Researcher: The target is a BetI-type transcriptional repressor C-terminal domain-containing protein from Acidobacteriota.

Target sequence: MAALNRIFTGYSELLRDAEHWMRALFMLMADSLGPLNAKIDLFRAGNDRFAAAIERAVREGQKAREIRTDVDPTGTAFEILASVRGTTLLWLLDPEKIDLVAAIEDLRASVEDRLSA

Starting binder: GSELFLDDLKNVVILVLARNGDSPEGKKIIKSVFATLRRMARNGASPEVNERMKSILRIAYDLAEGNPEIQELAEELIEEIEDLEDAADLDD

Predicted complex (target, then binder):
Amino acid sequence: MAALNRIFTGYSELLRDAEHWMRALFMLMADSLGPLNAKIDLFRAGNDRFAAAIERAVREGQKAREIRTDVDPTGTAFEILASVRGTTLLWLLDPEKIDLVAAIEDLRASVEDRLSA
Amino acid sequence: GSELFLDDLKNVVILVLARNGDSPEGKKIIKSVFATLRRMARNGASPEVNERMKSILRIAYDLAEGNPEIQELAEELIEEIEDLEDAADLDD
């Protein structure tokens, strides 16, 4: 649980200066879906490493009996990664309306509640 | 945890400087990357993370040929990271 919580708090700490490069990241990732897919391998590899770190945090929490053993760590990591990316994308569309730090904390709290042993 | 974004930061540097590095928008994006890396360094990064950040900055320097402002910022940040490493070693 502690390692998983650190992933969320680490994400929130970077956000103060991140809007411009995160906007570019999402634009470039979407562009990689086009006819020249050599770039897609870069984004796939980055997402795979991100998901692997989340999965490791879930498995550590299960070993410590802080996270339920009846959840699939791989599927959980996919859901968390998708939620973090999706929340960030929605914030990029409406940065004045959405408080991304608050939204990430809400996500962290919800995940902790669902996964707690 | 913040180190999980190093691949994201690296990909942005490579792809922006390959396409838009000379534009005002491209420069703004790269400066945002550098601001994020500077925050990571000042928050205390591990030796492994520091080497990855410096690697990203060296890539930025090499790709920013013709943009002395970006090259200078990359060099300054590499030096800052090295200074922070030296200070951390003295505190151990």

Modeller: All structures and binding effects here are computed rather than measured, and may be mistaken.

Researcher: The first step changes the binder's leucine 9 to phenylalanine, asparagine 11 to histidine and valine 12 to alanine. What do the original residues touch?

Modeller: Leu9 and Val12 lie against target Trp21, Val12 also meets target Leu25, and Asn11 hydrogen-bonds to the target's Leu42 backbone. Predicted affinity is far lower, with no reliable placement of the binder. Reshaping the hydrophobic surface facing Trp21 may be responsible, but the three effects can't be separated.

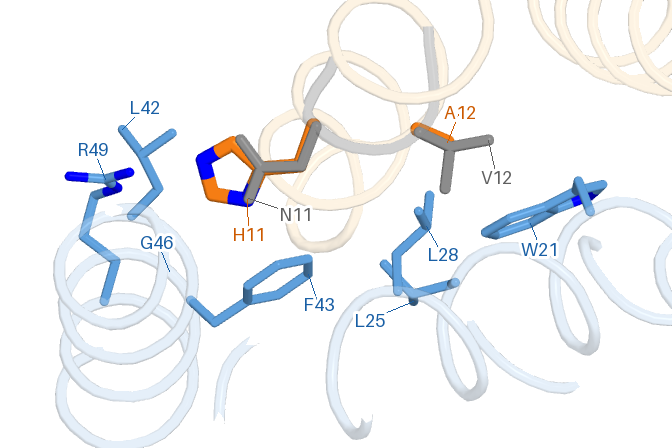
Asparagine 11 to histidine and valine 12 to alanine near target Trp21, Leu25 and Leu42, with old side chains gray, new ones orange and target residues blue. Only one of the repeated predictions is pictured each time, with dashes for its possible hydrogen bonds; the text goes by what most predictions agree on, which may be fewer bonds.

Researcher: With the starting design still as template, what about phenylalanine 5 to tyrosine and alanine 35 to asparagine?

Modeller: Phe5, in the first helix, contacts target Tyr11, Leu14 and Phe50; Ala35, in the second, meets target Asp17. The pair is predicted to be tolerated, without gain, and isn't kept. Tyr5 retains the same partners, suggesting room for a hydroxyl, while Asn35 only grazes Asp17.

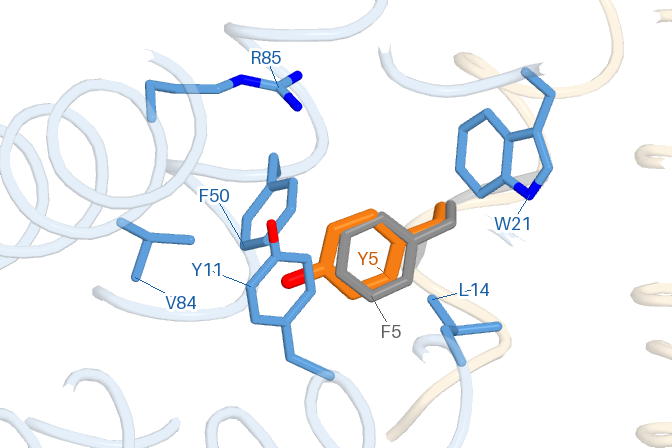
Phenylalanine 5 to tyrosine beside target Tyr11, Leu14 and Phe50.

Researcher: And aspartate 8 to serine with threonine 36 to valine?

Modeller: Asp8 forms a salt bridge with target Arg85 and touches target Trp21 and Leu25. Thr36 rests against that tryptophan and hydrogen-bonds to it. This is computed to be strongly unfavorable, and no dependable complex emerges. Serine lacks the charge and valine the hydroxyl, so either lost polar interaction could matter.

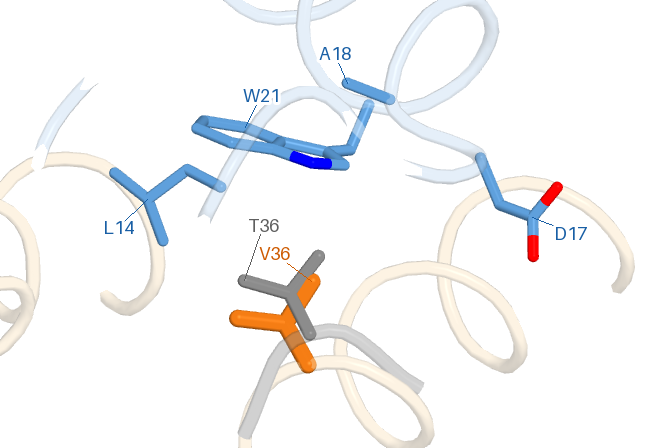
Threonine 36 to valine near target Leu14, Asp17 and Trp21.

Researcher: Next come lysine 28 to arginine and valine 33 to alanine.

Modeller: Both are in the second helix, Lys28 against target His20 and Val33 against target Trp21. Predicted affinity increases, and this becomes the template. Arg28 hardly reaches His20, Ala33 still meets Trp21, and binder Val12 gains contact with target Ala24. The smaller alanine may let the helices settle closer to the target, though neither substitution is tested alone.

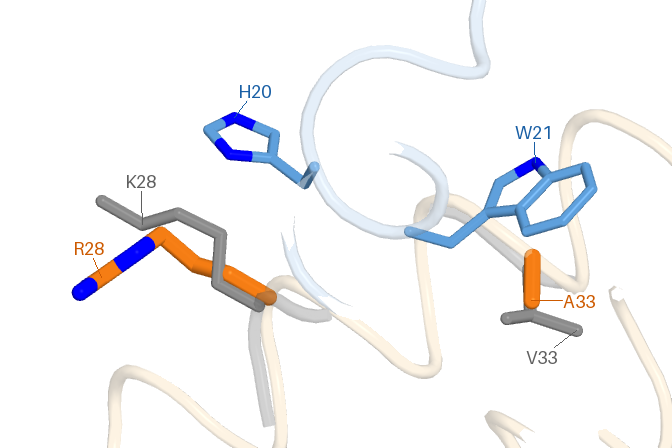
Valine 33 to alanine and lysine 28 to arginine beside target His20 and Trp21.

Researcher: What happens with threonine 36 to serine, methionine 40 to isoleucine and valine 49 to alanine?

Modeller: Thr36 touches target Leu14 as well as bonding to target Trp21. Met40 also meets Leu14, and Val49 has no lasting target contact. Predicted affinity is essentially unchanged, so the template stands. Both replacements near Leu14 largely lose touch with it, but Ser36 keeps the hydrogen bond, hinting that threonine's hydroxyl matters more than its methyl.

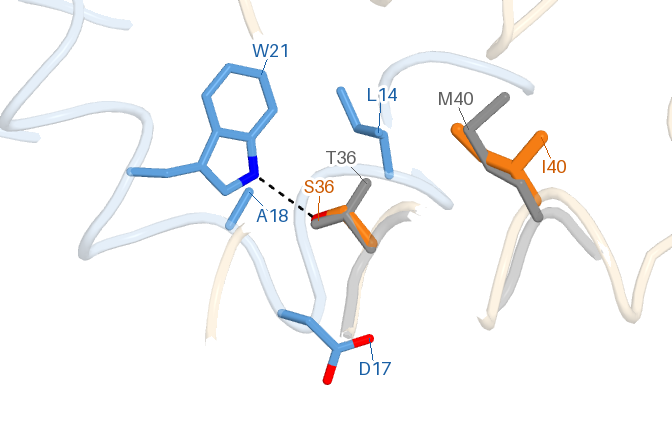
Threonine 36 to serine and methionine 40 to isoleucine near target Leu14 and Trp21.

Researcher: Now take leucine 9 to methionine, alanine 33 to glutamine and alanine 35 to leucine.

Modeller: Leu9 and Ala33 both contact target Trp21, and Ala35 contacts target Asp17. The variant ranks far lower. The replacements keep those partners, yet binder Ser32 loses its hydrogen bond to the Trp21 backbone, Asp8 leaves Trp21, and Val12 leaves target Ala24. Longer side chains probably crowd the tryptophan and displace their neighbours.

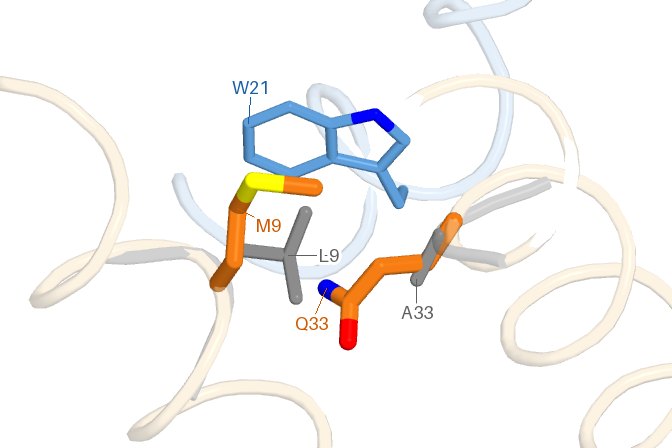
Leucine 9 to methionine and alanine 33 to glutamine around target Trp21.

Researcher: How do leucine 15 to alanine and arginine 39 to lysine fare?

Modeller: The binder's Leu15 lies against target Leu28, Lys39 and Phe43. Its Arg39 touches target Glu13 and Arg16 and pairs with target Asp17. Predicted affinity decreases. The new lysine preserves that salt bridge and bonds to the Glu13 backbone, whereas Ala15 reaches only Leu28. Lost hydrophobic contact at position 15 seems the likelier cost.

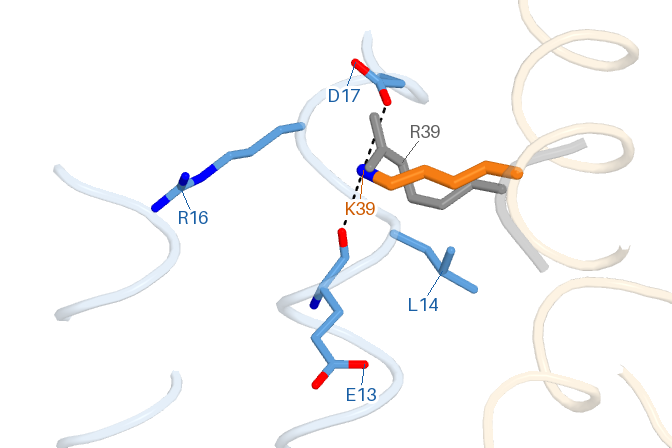
Arginine 39 to lysine near target Glu13, Leu14, Arg16 and Asp17.

Researcher: What about aspartate 7 to serine, aspartate 8 to glutamate and arginine 39 to asparagine?

Modeller: The original residues form salt bridges with target Arg49, Arg85 and Asp17, respectively. The combination ranks level with the template, which stays. Ser7 gives up its bridge and Asn39 hydrogen-bonds to Asp17 instead, while Glu8 still pairs with Arg85. The charges at 7 and 39 therefore look dispensable, at least together.

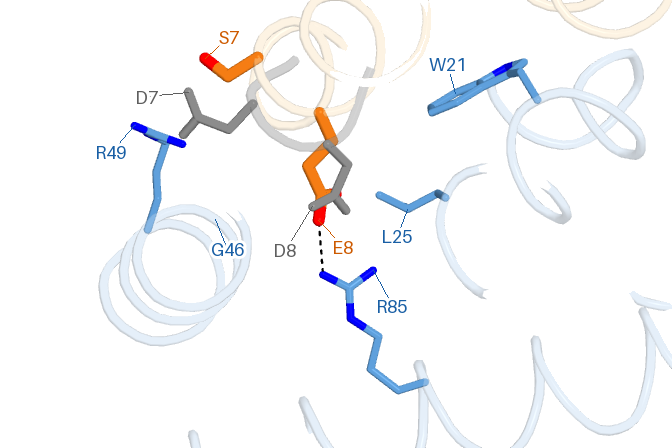
Aspartate 8 to glutamate and aspartate 7 to serine near target Arg49 and Arg85.

Researcher: And glycine 1 to serine with asparagine 11 to leucine?

Modeller: Gly1, at the binder's tip, brushes target Arg6 and Ile7, and Asn11 bonds to the target's Leu42 backbone. These are predicted to be tolerated, with no advantage, and aren't carried forward. Ser1 makes fuller contact with Arg6 and Ile7. Leu11 sits against target Leu42 and Phe43, perhaps making up for the hydrogen bond with hydrophobic contact.

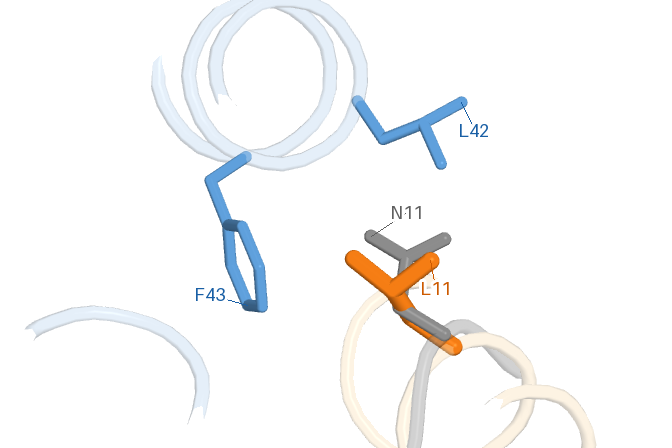
Asparagine 11 to leucine beside target Leu42 and Phe43.

Researcher: Consider aspartate 7 to glutamate, aspartate 8 to histidine and leucine 15 to arginine.

Modeller: The aspartates pair with target Arg49 and Arg85, and Leu15 covers target Leu28, Lys39 and Phe43. The set is predicted to be severely damaging. Both salt bridges disappear, and Arg15 loses Phe43 while bringing positive charge near the target's Lys39. Since the Arg49 bridge looked dispensable earlier, positions 8 and 15 are the stronger suspects.

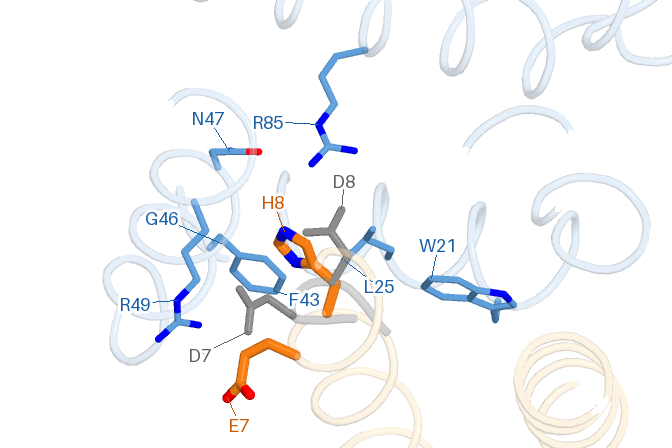
Aspartate 8 to histidine and aspartate 7 to glutamate near target Leu25, Arg49 and Arg85.

Researcher: What follows from leucine 9 to arginine and serine 32 to asparagine?

Modeller: Leu9 touches target Trp21. Ser32 nestles against target His20 and Trp21, hydrogen-bonding to the backbone at target Asp17 and Trp21. Predicted affinity decreases sharply, and the binding arrangement becomes uncertain. Arginine may put charge into a hydrophobic contact, and asparagine may be too large for serine's niche.

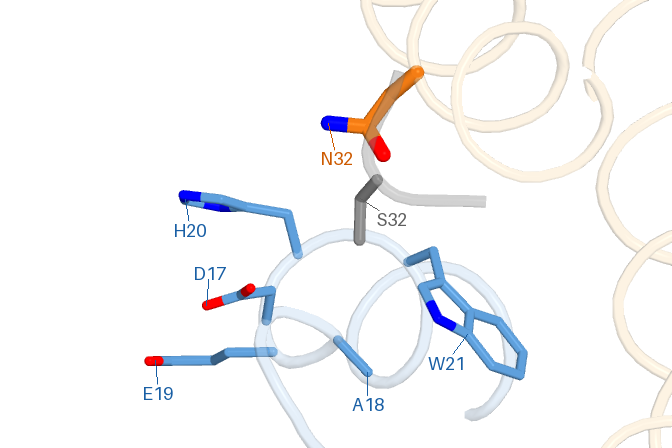
Serine 32 to asparagine near target Asp17, His20 and Trp21.

Researcher: Then aspartate 8 to leucine, leucine 15 to glycine and arginine 39 to histidine?

Modeller: Asp8 and Arg39 pair with target Arg85 and Asp17, while Leu15 meets target Leu28, Lys39 and Phe43. The result ranks much lower. Leu8 touches target Leu25 and Gly46, but both bridges are gone, and Gly15 makes no sustained contact. Glycine also tends to destabilize helices, so several causes are plausible.

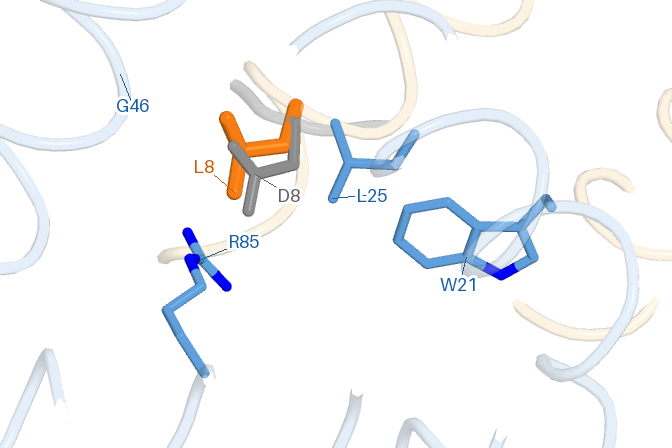
Aspartate 8 to leucine near target Leu25, Gly46 and Arg85.

Researcher: How about phenylalanine 5 to tyrosine, leucine 9 to lysine and isoleucine 29 to threonine?

Modeller: Phe5 contacts target Tyr11, Leu14 and Phe50. Leu9 and Ile29 both meet target Trp21, and Ile29 also meets target Ala24. This is computed to be highly unfavorable, leaving no trustworthy bound structure. Tyr5 was tolerated before, which points toward the more polar residues around Trp21.

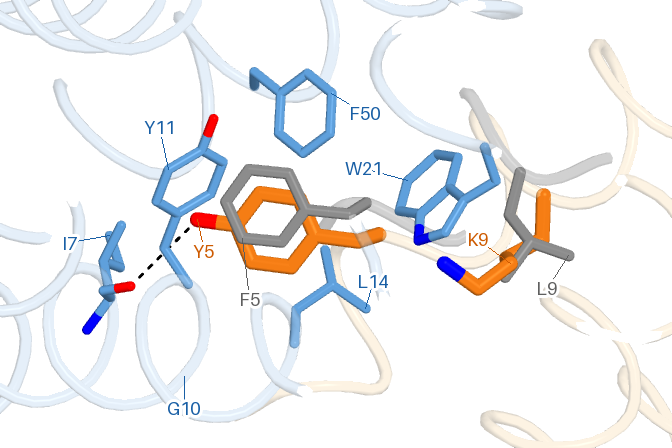
Phenylalanine 5 to tyrosine and leucine 9 to lysine near target Tyr11, Leu14, Trp21 and Phe50.

Researcher: What of glycine 1 to serine, phenylalanine 5 to histidine and leucine 37 to phenylalanine?

Modeller: Gly1 skims target Arg6 and Ile7, Phe5 lies against target Tyr11, Leu14 and Phe50, and Leu37 has no persistent target contact. Predicted affinity is higher, and all three enter the template. Ser1 touches Arg6, while Phe37 stays off the interface. His5 exchanges Phe50 for target Trp21 and adds a hydrogen bond to the Tyr11 backbone. That bond could explain the gain, especially as Ser1 appeared in a neutral step, but Phe37 might contribute through the binder's fold.

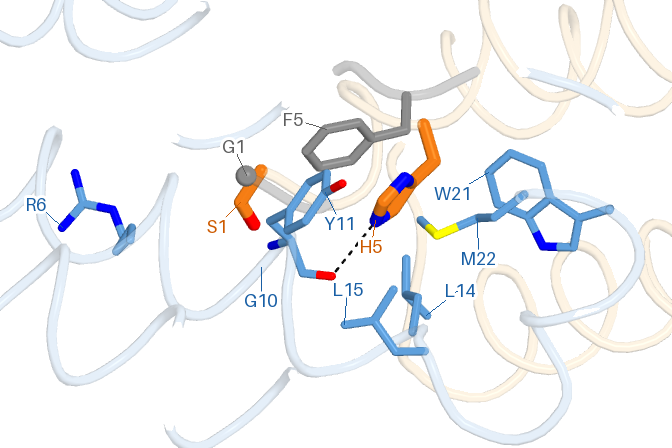
Phenylalanine 5 to histidine and glycine 1 to serine near target Arg6, Tyr11, Leu14 and Trp21.

Researcher: From there, what about histidine 5 to leucine, leucine 15 to tyrosine and methionine 40 to valine?

Modeller: His5 bonds to the target's Tyr11 backbone, Leu15 contacts target Leu28, Lys39 and Phe43, and Met40 touches target Leu14. Predicted affinity is lower. Leu5 adds contact with target Met22 but loses the hydrogen bond, Tyr15 trades Phe43 for target Leu42, and Val40 keeps Leu14. Either the missing bond or a poorer fit at 15 could account for it.

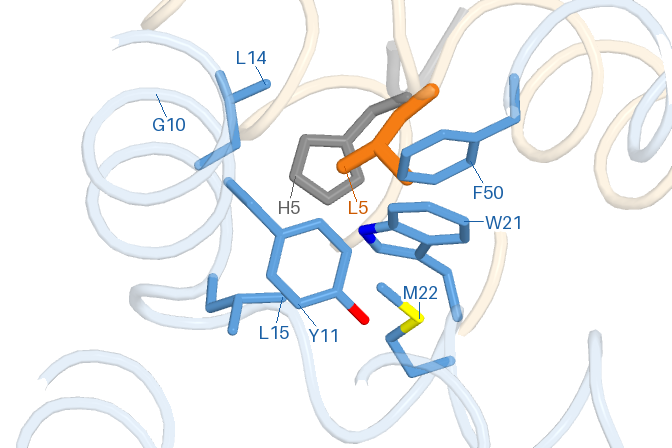
Histidine 5 to leucine near target Tyr11, Leu14, Trp21 and Met22.

Researcher: And valine 49 to alanine with alanine 87 to glutamate?

Modeller: These lie in the binder's third and fourth helices, neither in regular contact with the target. Predicted affinity holds about level, and the template is retained. The replacements also stay off the interface, which probably explains the lack of effect.

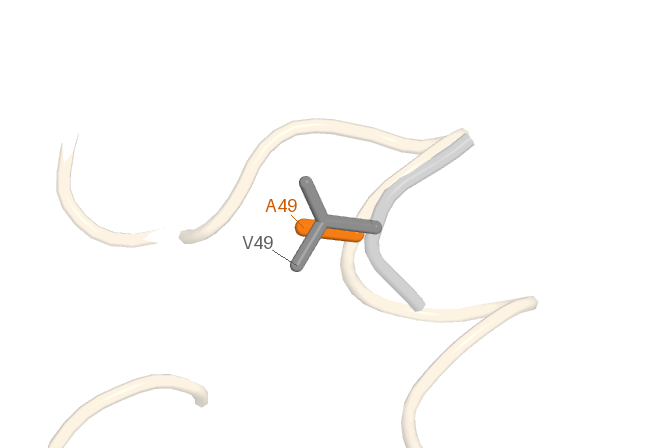
Valine 49 to alanine, with no target residue close enough to show.

Researcher: Which design comes out best overall?

Modeller: The one carrying Ser1, His5, Arg28, Ala33 and Phe37. It ranks far higher than the start, with a confidently predicted interface.

Final binder: SSELHLDDLKNVVILVLARNGDSPEGKRIIKSAFATFRRMARNGASPEVNERMKSILRIAYDLAEGNPEIQELAEELIEEIEDLEDAADLDD

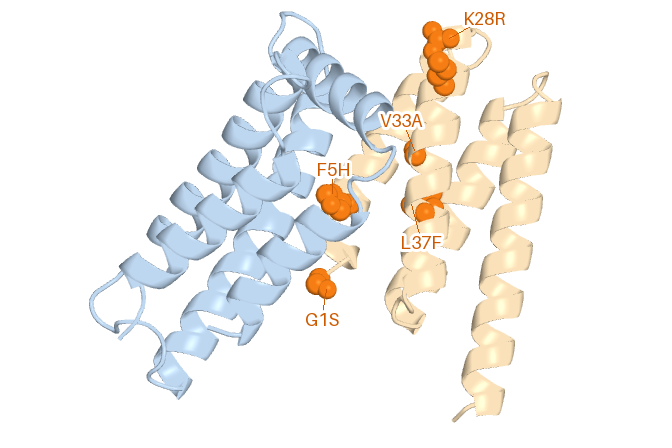
The final complex, with the target pale blue, the binder pale orange and side chains that differ from the start as orange spheres.

Researcher: What does this target want from a binder?

Modeller: The predictions favor a close fit around target Trp21, although substitutions always came in groups, so individual roles are inferred. The binder surrounds it with hydrophobic Leu9, Val12 and Ile29, a small alanine at 33, and hydrogen bonds from Ser32 and a threonine or serine at 36.

Along the binder's first helix, they favor histidine at 5 for the target's Tyr11 backbone, aspartate or glutamate at 8 for target Arg85, and leucine at 15 for target Leu28 and Phe43. Binder positions 7, 11 and 39 appear more forgiving.

They argue against crowding Trp21, putting positive charge at binder position 9, or removing the acid at 8. Every variant that replaces binder Leu9 or Leu15 ranks lower, so both are best preserved.